# A nanobody against a gammaproteobacterial Hpt domain-containing protein

The surface this nanobody covers is mostly helical, with a few loop residues alongside, and mixes hydrophobic side chains with lysines and small polar residues. It belongs to an Hpt domain-containing protein from Gammaproteobacteria, and the sequence shown may be a single domain of that protein. All structures and binding effects described here come from computation and have not been measured in a laboratory.

Target sequence: MSVIDQEHAISLLGGHEVIYKKILQKFIDSVDAGSYSFTANDVNGDFDAVARIIHSVKGVSENVGAMKVKELAVVLDQQAKDHLTNDIISGIDGYNAAMAEACNEIRQILSL

Starting nanobody: EVQLVESGGGLVQAGGSLRLSCVASGIINDDYILAWYRQPPGNERDWVATIADGGTYYADSVKGRFTVSRDNAKNTLYLQMNSLEPEDTATYYCWDVLKNIWGQGTLVTVSS

Structure prediction before any mutation:
């Protein structure tokens, strides 16, 4: 089972692999800049910022083909809507692991 | 949080032109991947055009007729639509790919 479902992701862009590769590169740049990272302190301190990150990851994960990340983001997004701070915090390590796995495969796709 | 609002849709006869606007509530710049999608009546959303890293990309069905651009000073994405055909009838959406932010859509109807 592929960590990244490229065929699905490329189909969302009209089959244009060049655009898909640009999206993958921007996604990696955003991850490296910390744009999709949050901590337990962030959940307790700036909850709305964390909720926005989770919502963004839910959408972008499908567009890059990171379907495991998307599954986790869907759960986290519902927890954010329900203000379940402890559940979100408990999920951070699993989220980080899935994100790292996705990024490793995306870097291979991009020959980085 | 950036929000996107589309405008400029309406009724136009085949062969005519329209310019759609997508105004962002926050700052956008060249690091953003911004796209136009459209949803024809009774169909799924189809990719139309993307602007990324100063490059522009188009679906084959609109290439040569549609031009995507942005004005960073006005935080606005544009879609210039020329030589419109009835098949271009759809609700047009603006999308920030990495933030997973969609506008509400603007309806374009092209009559024969």
């Amino acid at each position: 089972m592929s960590v990244i479902d490229q065929e699905h992701a490329i189909s969302l862009l009209g089959g244009h692999e060049v655009i898909y590769k640009k999206i993958l590169q921007k996604f990696i740049d955003s991850v490296d800049a910390g744009s999709y990272s949050f901590t337990a302190n962030d959940v307790n301190g700036d909850f709305d910022a964390v909720a926005r990150i989770i919502h963004s990851v839910k959408g972008v994960s499908e567009n890059v083909g990171a379907m495991k990340v998307k599954e986790l983001a869907v759960v986290l997004d519902q927890q954010a809507k329900d203000h379940l701070t402890n559940d979100i915090i408990s999920g951070i390590d699993g989220y980080n692991a899935a994100m790292a796995e996705a990024c490793n495969e995306i870097r291979q796709i991009l020959s980085l | 949080e950036v929000q996107l609002v589309e405008s400029g849709g309406g009724l136009v006869q085949a062969g005519g032109s329209l310019r759609l606007s997508c105004v962002a509530s926050g700052i956008i710049n060249d690091d953003y991947i911004l796209a136009w999608y459209r949803q024809p009546p009774g169909n799924e959303r189809d990719w139309v055009a993307t602007i990324a890293d100063g490059g522009t990309y188009y679906a084959d069905s609109v290439k040569g007729r549609f031009t995507v651009s942005r004005d960073n000073a006005k935080n606005t994405l544009y879609l210039q639509m020329n030589s419109l055909e009835p098949e271009d009838t759809a609700t047009y959406y603006c999308w920030d790919v990495l933030k997973n932010i969609w506008g509400q859509g603007t309806l374009v109807t092209v009559s024969s």

Numbering runs sequentially along each chain and follows no antibody scheme. Each variant makes a replacement in the nanobody and is compared with the template, the best design up to that point.

## 1. I33W

Replacing CDR1 Ile33 with tryptophan is expected to hurt binding. The isoleucine rests against target Ile23 and Lys26, whereas the variant cannot be placed on the target with confidence. An indole ring may be too large for the space beside this helix. The starting design remains the template.

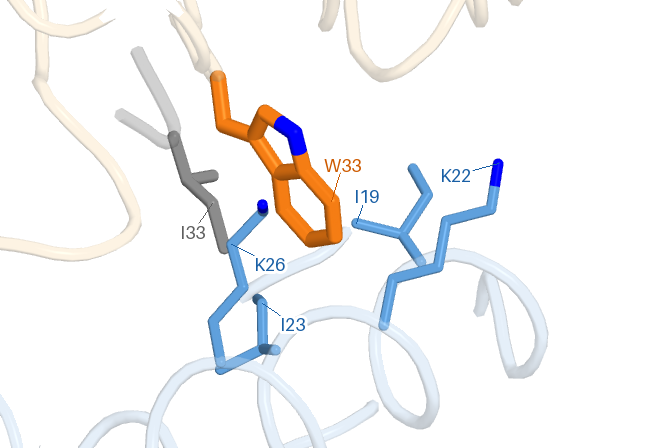
I33W near target Ile19, Lys22, Ile23 and Lys26, with the old side chain in gray, the new one in orange and target residues in blue. The close-ups each come from a single predicted structure, whose polar contacts are dashed; some don't hold up in repeat predictions, and the text doesn't count them.

## 2. Y57P

Y57P, in CDR2, is predicted to be harmful. Tyr57 covers target Val18, Ile19 and Lys22, and with proline there is no reliable model of the complex. Proline removes the broad aromatic surface and also constrains the backbone, either of which could be responsible. The template keeps its tyrosine.

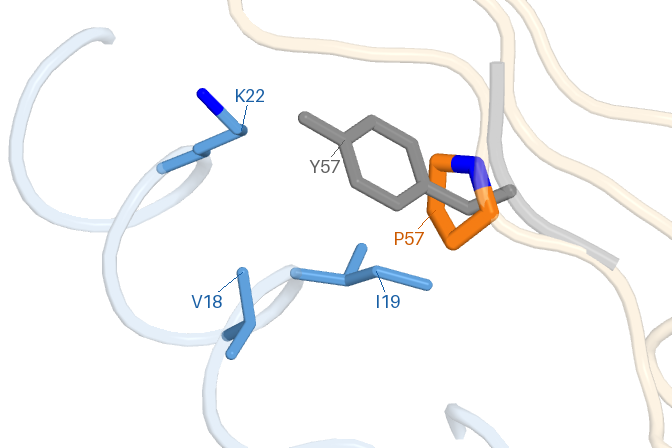
Y57P, laid onto the earlier design's pose, with target Val18, Ile19 and Lys22.

## 3. A59L

The CDR2 replacement A59L is predicted to be harmless, but brings no gain and is not kept. Neither alanine nor leucine makes lasting contact with the target, so the added hydrophobic surface appears to go unused. Elsewhere, nanobody Leu98 loses contact with target Phe27 at no evident cost.

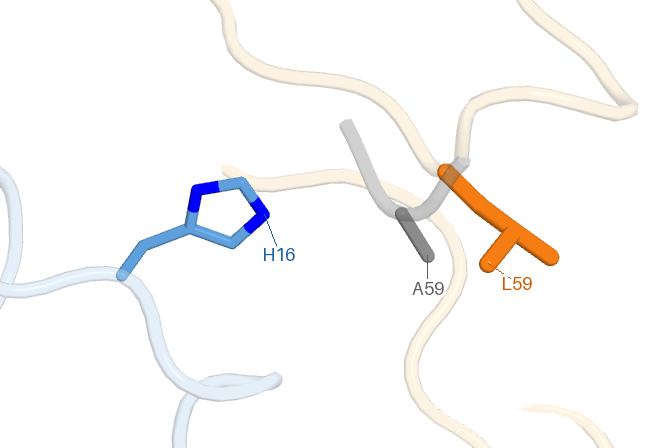
A59L with target His16.

## 4. N100L

With leucine in place of CDR3 Asn100, the nanobody is expected to be a weaker binder. The asparagine hydrogen-bonds to the backbone of target His55 and lies against Ser56 and Gly59. The leucine variant has no dependable bound arrangement and is set aside. Leucine cannot form that side-chain hydrogen bond, and its branched end may fit poorly so near the target backbone.

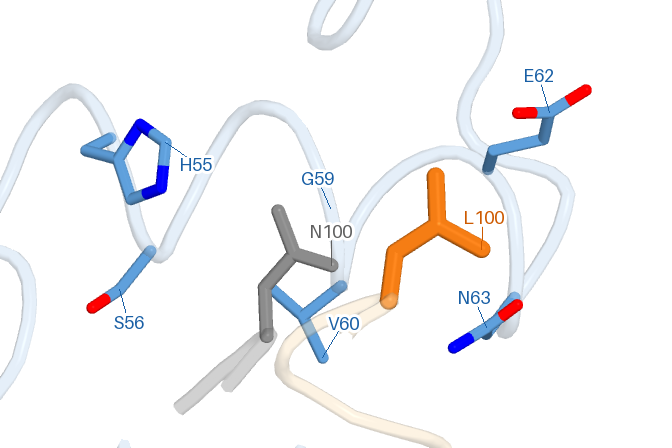
N100L with target His55, Ser56, Gly59, Val60, Glu62 and Asn63.

## 5. N100G

The predicted effect of N100G is positive. Glycine gives up the hydrogen bond to target His55 and only grazes Ser56, Gly59 and Val60, while nanobody Val97 gains a backbone hydrogen bond to target Asn63. Removing the side chain plausibly lets CDR3 settle more comfortably against the helix. The asparagine's bond is evidently dispensable, which points to poor fit as the likelier problem with leucine. This variant becomes the template.

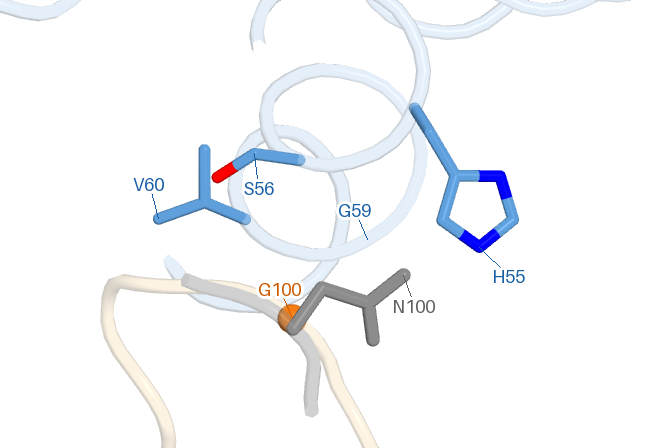
N100G with target His55, Ser56, Gly59 and Val60.

## 6. V97T

V97T, also in CDR3, is expected to help. Threonine has nearly the shape of valine and preserves its contacts with target Ile23 and Asn63, although the backbone hydrogen bond to Asn63 disappears. The contacts do not explain the gain. A hydroxyl may suit a site bordered by both nonpolar and polar residues, but no new bond is seen. Thr97 joins Gly100 in the template.

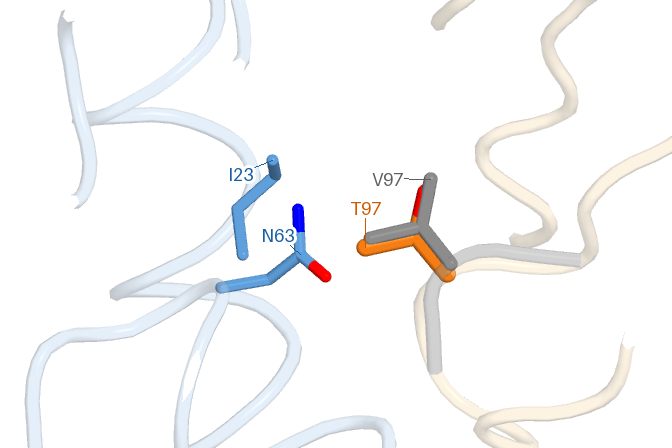
V97T with target Ile23 and Asn63.

## 7. L98Y

Tyrosine at CDR3 position 98 is expected to hurt binding severely. Leu98 sits against target Lys26 and Phe27 and forms a backbone hydrogen bond to Tyr36, but the tyrosine retains only the Lys26 contact. The disturbance spreads: nanobody Ile33 loses contact with target Lys26, Asp53 loses its salt bridge to that lysine, and Thr97 parts from target Asn63. The longer, rigid ring probably cannot occupy the leucine's space without shifting neighboring loops. Leu98 stays.

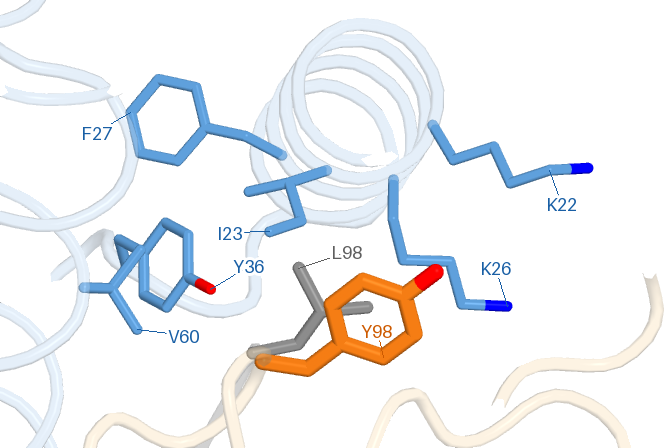
L98Y with target Lys22, Ile23, Lys26, Phe27, Tyr36 and Val60.

## 8. I33D

I33D is expected to give a much weaker binder. In the current template, Ile33 touches target Lys22, Ile23 and Lys26; with aspartate, the position of the nanobody becomes uncertain. Nearby lysines might seem to invite an acid, but this site probably needs nonpolar contact with Ile23 and the hydrocarbon stems of those lysines. The replacement is dropped.

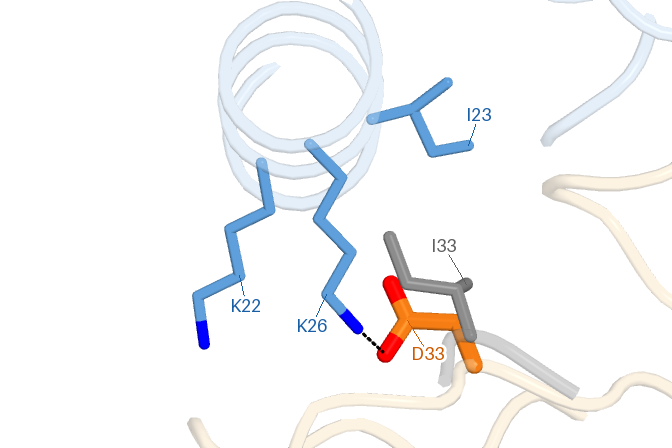
I33D with target Lys22, Ile23 and Lys26.

## 9. Y58T

The predicted effect of Y58T in CDR2 is neutral, and the template is unchanged. Tyrosine and threonine both make only marginal contact with target His16. Unlike its neighbor Tyr57, this aromatic residue appears to contribute little to the interface.

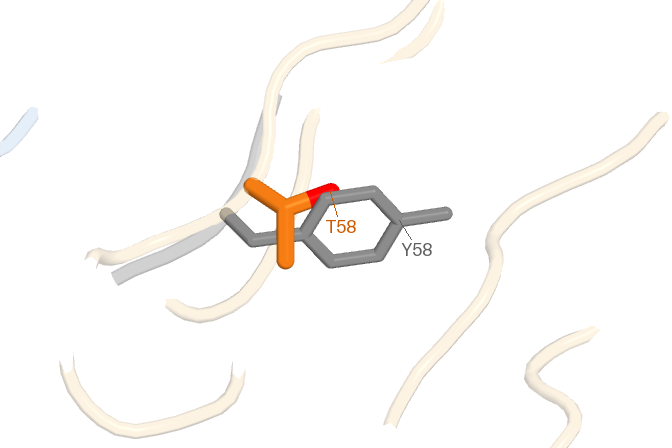
Y58T, with no target residue close enough to be drawn.

## 10. I33T

I33T is predicted to be very harmful and is not adopted. No trustworthy complex emerges to replace the one in which Ile33 meets target Lys22, Ile23 and Lys26. Threonine keeps the beta branch of isoleucine but is shorter and more polar. Together with the tryptophan and aspartate results, this suggests that the site requires both hydrophobic character and a closely matched size.

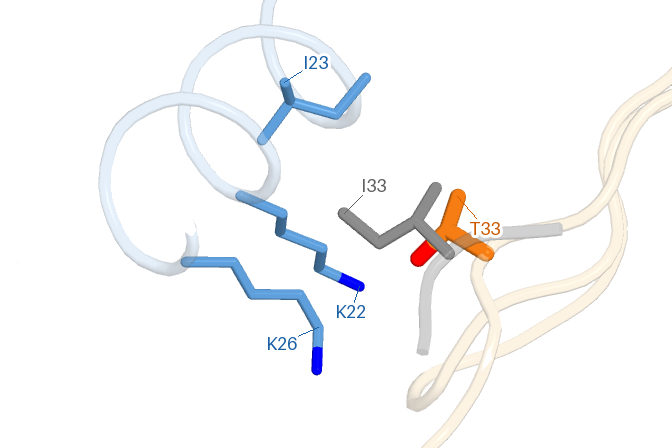
I33T with target Lys22, Ile23 and Lys26.

## 11. A52V

Valine in place of CDR2 Ala52 is expected to make a stronger binder. Alanine scarcely reaches target Lys22, whereas valine lies firmly against it, and nanobody Ile33 gives up its own contact with that lysine. The added methyl groups probably fill a small gap along the nonpolar part of the lysine side chain. Val52 is carried forward.

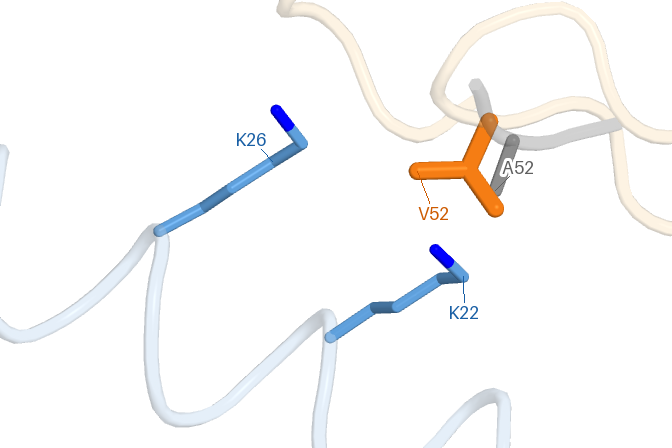
A52V with target Lys22 and Lys26.

## 12. K99R

K99R, in CDR3, is predicted to be helpful. Lysine and arginine make the same backbone hydrogen bond to target Ser56. The visible change is in CDR1, where Asp30 gains a backbone hydrogen bond to target Lys26 and Asp31 loses a salt bridge to it. Arginine preserves the positive charge and spreads it over a broader group, but the local contacts do not show why it is favored. Arg99 enters the template.

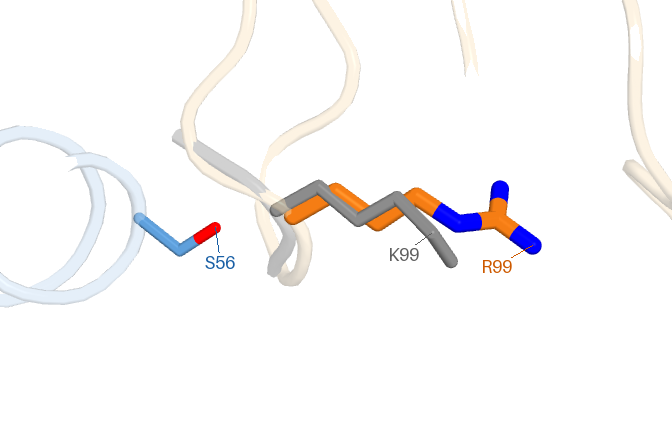
K99R with target Ser56.

## 13. V52I

Extending Val52 to isoleucine is expected to make little difference. The longer side chain keeps target Lys22 and also reaches Lys26. However, nanobody Asp53 loses a salt bridge to target Lys22, and Tyr57 loses contact with target Val18. These gains and losses may cancel, and valine is retained.

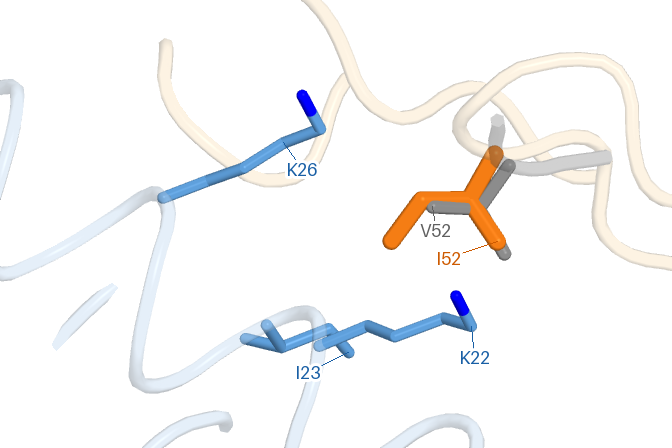
V52I with target Lys22, Ile23 and Lys26.

## 14. R99L

The predicted effect of R99L is strongly negative. The backbone hydrogen bond to target Ser56 survives, but nanobody Asp30 loses its bond to target Lys26 and Tyr57 separates from target Val18. Because lysine, arginine and leucine all make the Ser56 bond, it cannot account for their differences. A long, positively charged side chain seems to matter here, although no direct partner for the charge is seen. The template keeps Arg99.

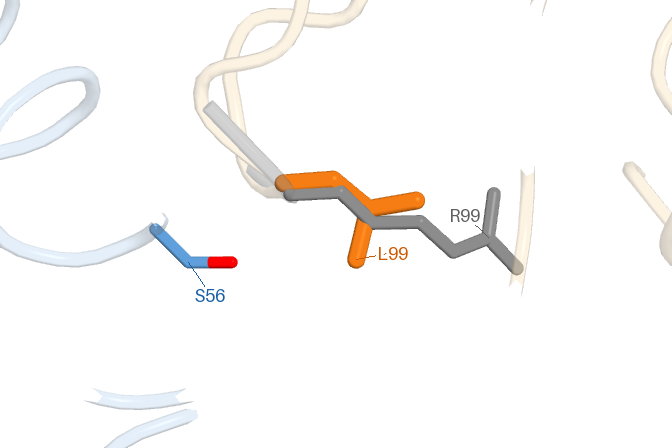
R99L with target Ser56.

## 15. G100F

G100F is expected to hurt binding greatly. Gly100 lightly brushes target His55, Ser56, Gly59 and Val60, while the phenylalanine variant yields no convincing bound structure. As with leucine, a bulky hydrophobic group probably finds too little room against this helix. Glycine remains in place.

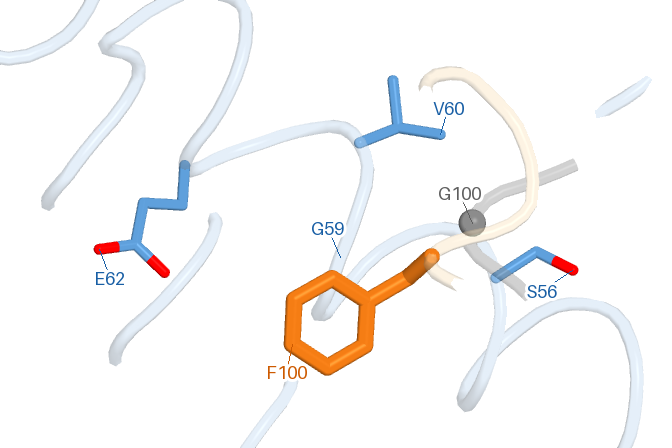
G100F with target Ser56, Gly59, Val60 and Glu62.

## 16. Y58S

Y58S is predicted to be harmless, with no advantage over the template, which retains tyrosine. Serine, like the ring it replaces, has only a glancing contact with target His16. This agrees with the threonine result and suggests that position 58 is peripheral.

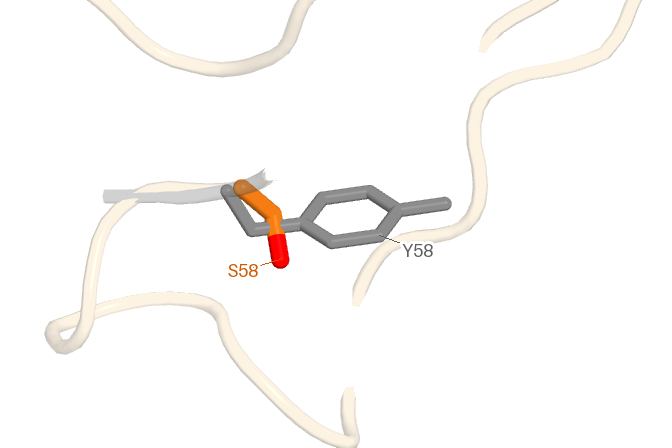
Y58S, with no target residue near enough to be shown.

## 17. W95M

Methionine in place of CDR3 Trp95 is expected to leave binding about the same. Tryptophan lies against target Gly59 and Asn63, whereas methionine only skims Asn63. Nanobody Thr97 gains a backbone hydrogen bond to Asn63, and Asp30 loses its bond to target Lys26. A small adjustment of CDR3 may compensate for the missing ring. Trp95 stays in the template.

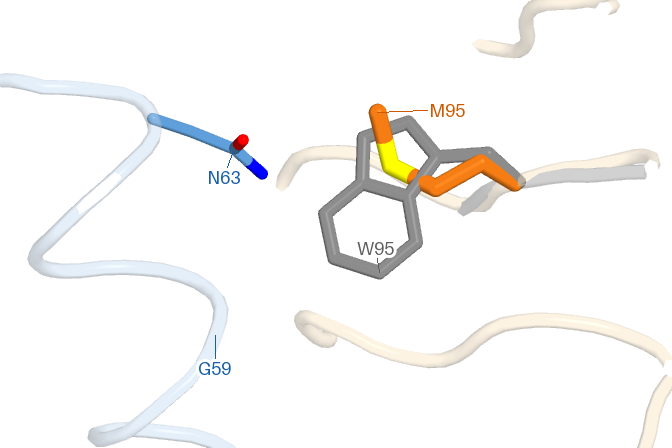
W95M with target Gly59 and Asn63.

## 18. Y57S

The Y57S variant is expected to be a weaker binder and is not kept. Tyr57 covers target Val18 and Ile19; serine touches His16 and Ile19 but leaves Val18. Nanobody Val52 gains contact with Ile19, yet framework Trp47 loses it, framework Tyr37 loses its hydrogen bond to the backbone of target Leu12, and Thr97 parts from target Ile23. Since proline also does poorly, the aromatic ring probably helps seat this whole side of the nanobody.

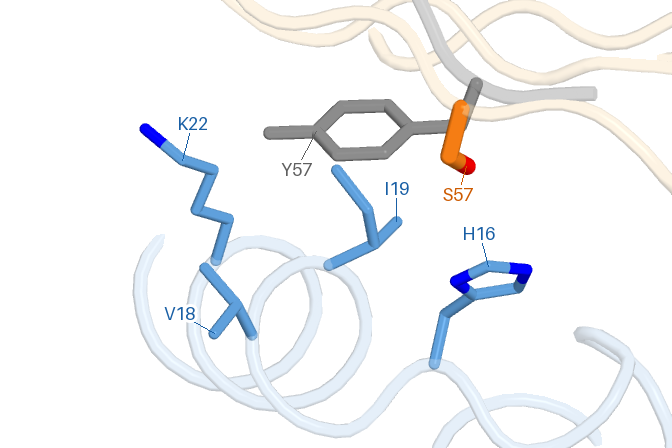
Y57S with target His16, Val18, Ile19 and Lys22.

## The final design and what the target favors

The best design carries A52V+V97T+K99R+N100G. It is expected to be a far stronger binder than the starting nanobody, and its interface is modelled with confidence.

Final nanobody: EVQLVESGGGLVQAGGSLRLSCVASGIINDDYILAWYRQPPGNERDWVATIVDGGTYYADSVKGRFTVSRDNAKNTLYLQMNSLEPEDTATYYCWDTLRGIWGQGTLVTVSS

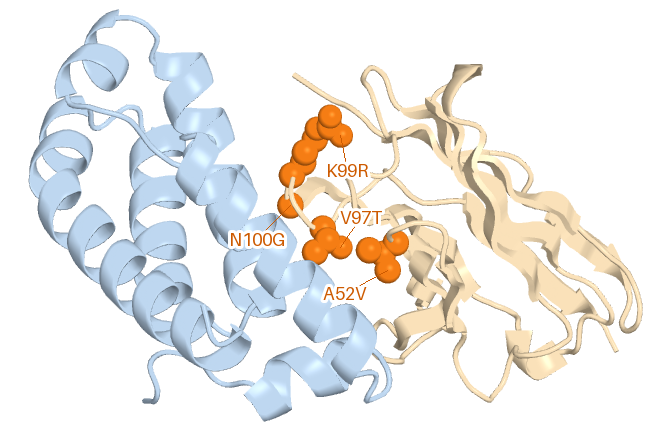
The final complex, with the target in pale blue, the nanobody in pale orange and side chains that differ from the start as orange spheres.

Along the target helix running from Val18 to Phe27, the predictions favor well-fitted, largely nonpolar side chains. Nanobody Ile33 meets target Ile23 and Lys26, and the ring of Tyr57 covers target Val18 and Ile19. Valine at nanobody position 52 is enough to engage target Lys22, with isoleucine doing about as well. Nanobody Asp53 forms salt bridges to both lysines, while framework Trp47 lies over target Leu13, Gly14, His16 and Ile19 and Tyr37 bonds to the backbone of target Leu12, though none of these three nanobody positions was varied.

In CDR3, the predictions favor threonine at 97 between target Ile23 and Asn63, leucine at 98 beside target Lys26 and Tyr36, a basic residue at 99, preferably arginine, and glycine at 100 facing target Ser56 and Gly59. Nanobody positions 58, 59 and 95 tolerate the replacements tried without predicted benefit. The changes to avoid are an oversized, polar or acidic residue at 33, loss of the ring at 57, tyrosine at 98, leucine at 99 and hydrophobic bulk at 100.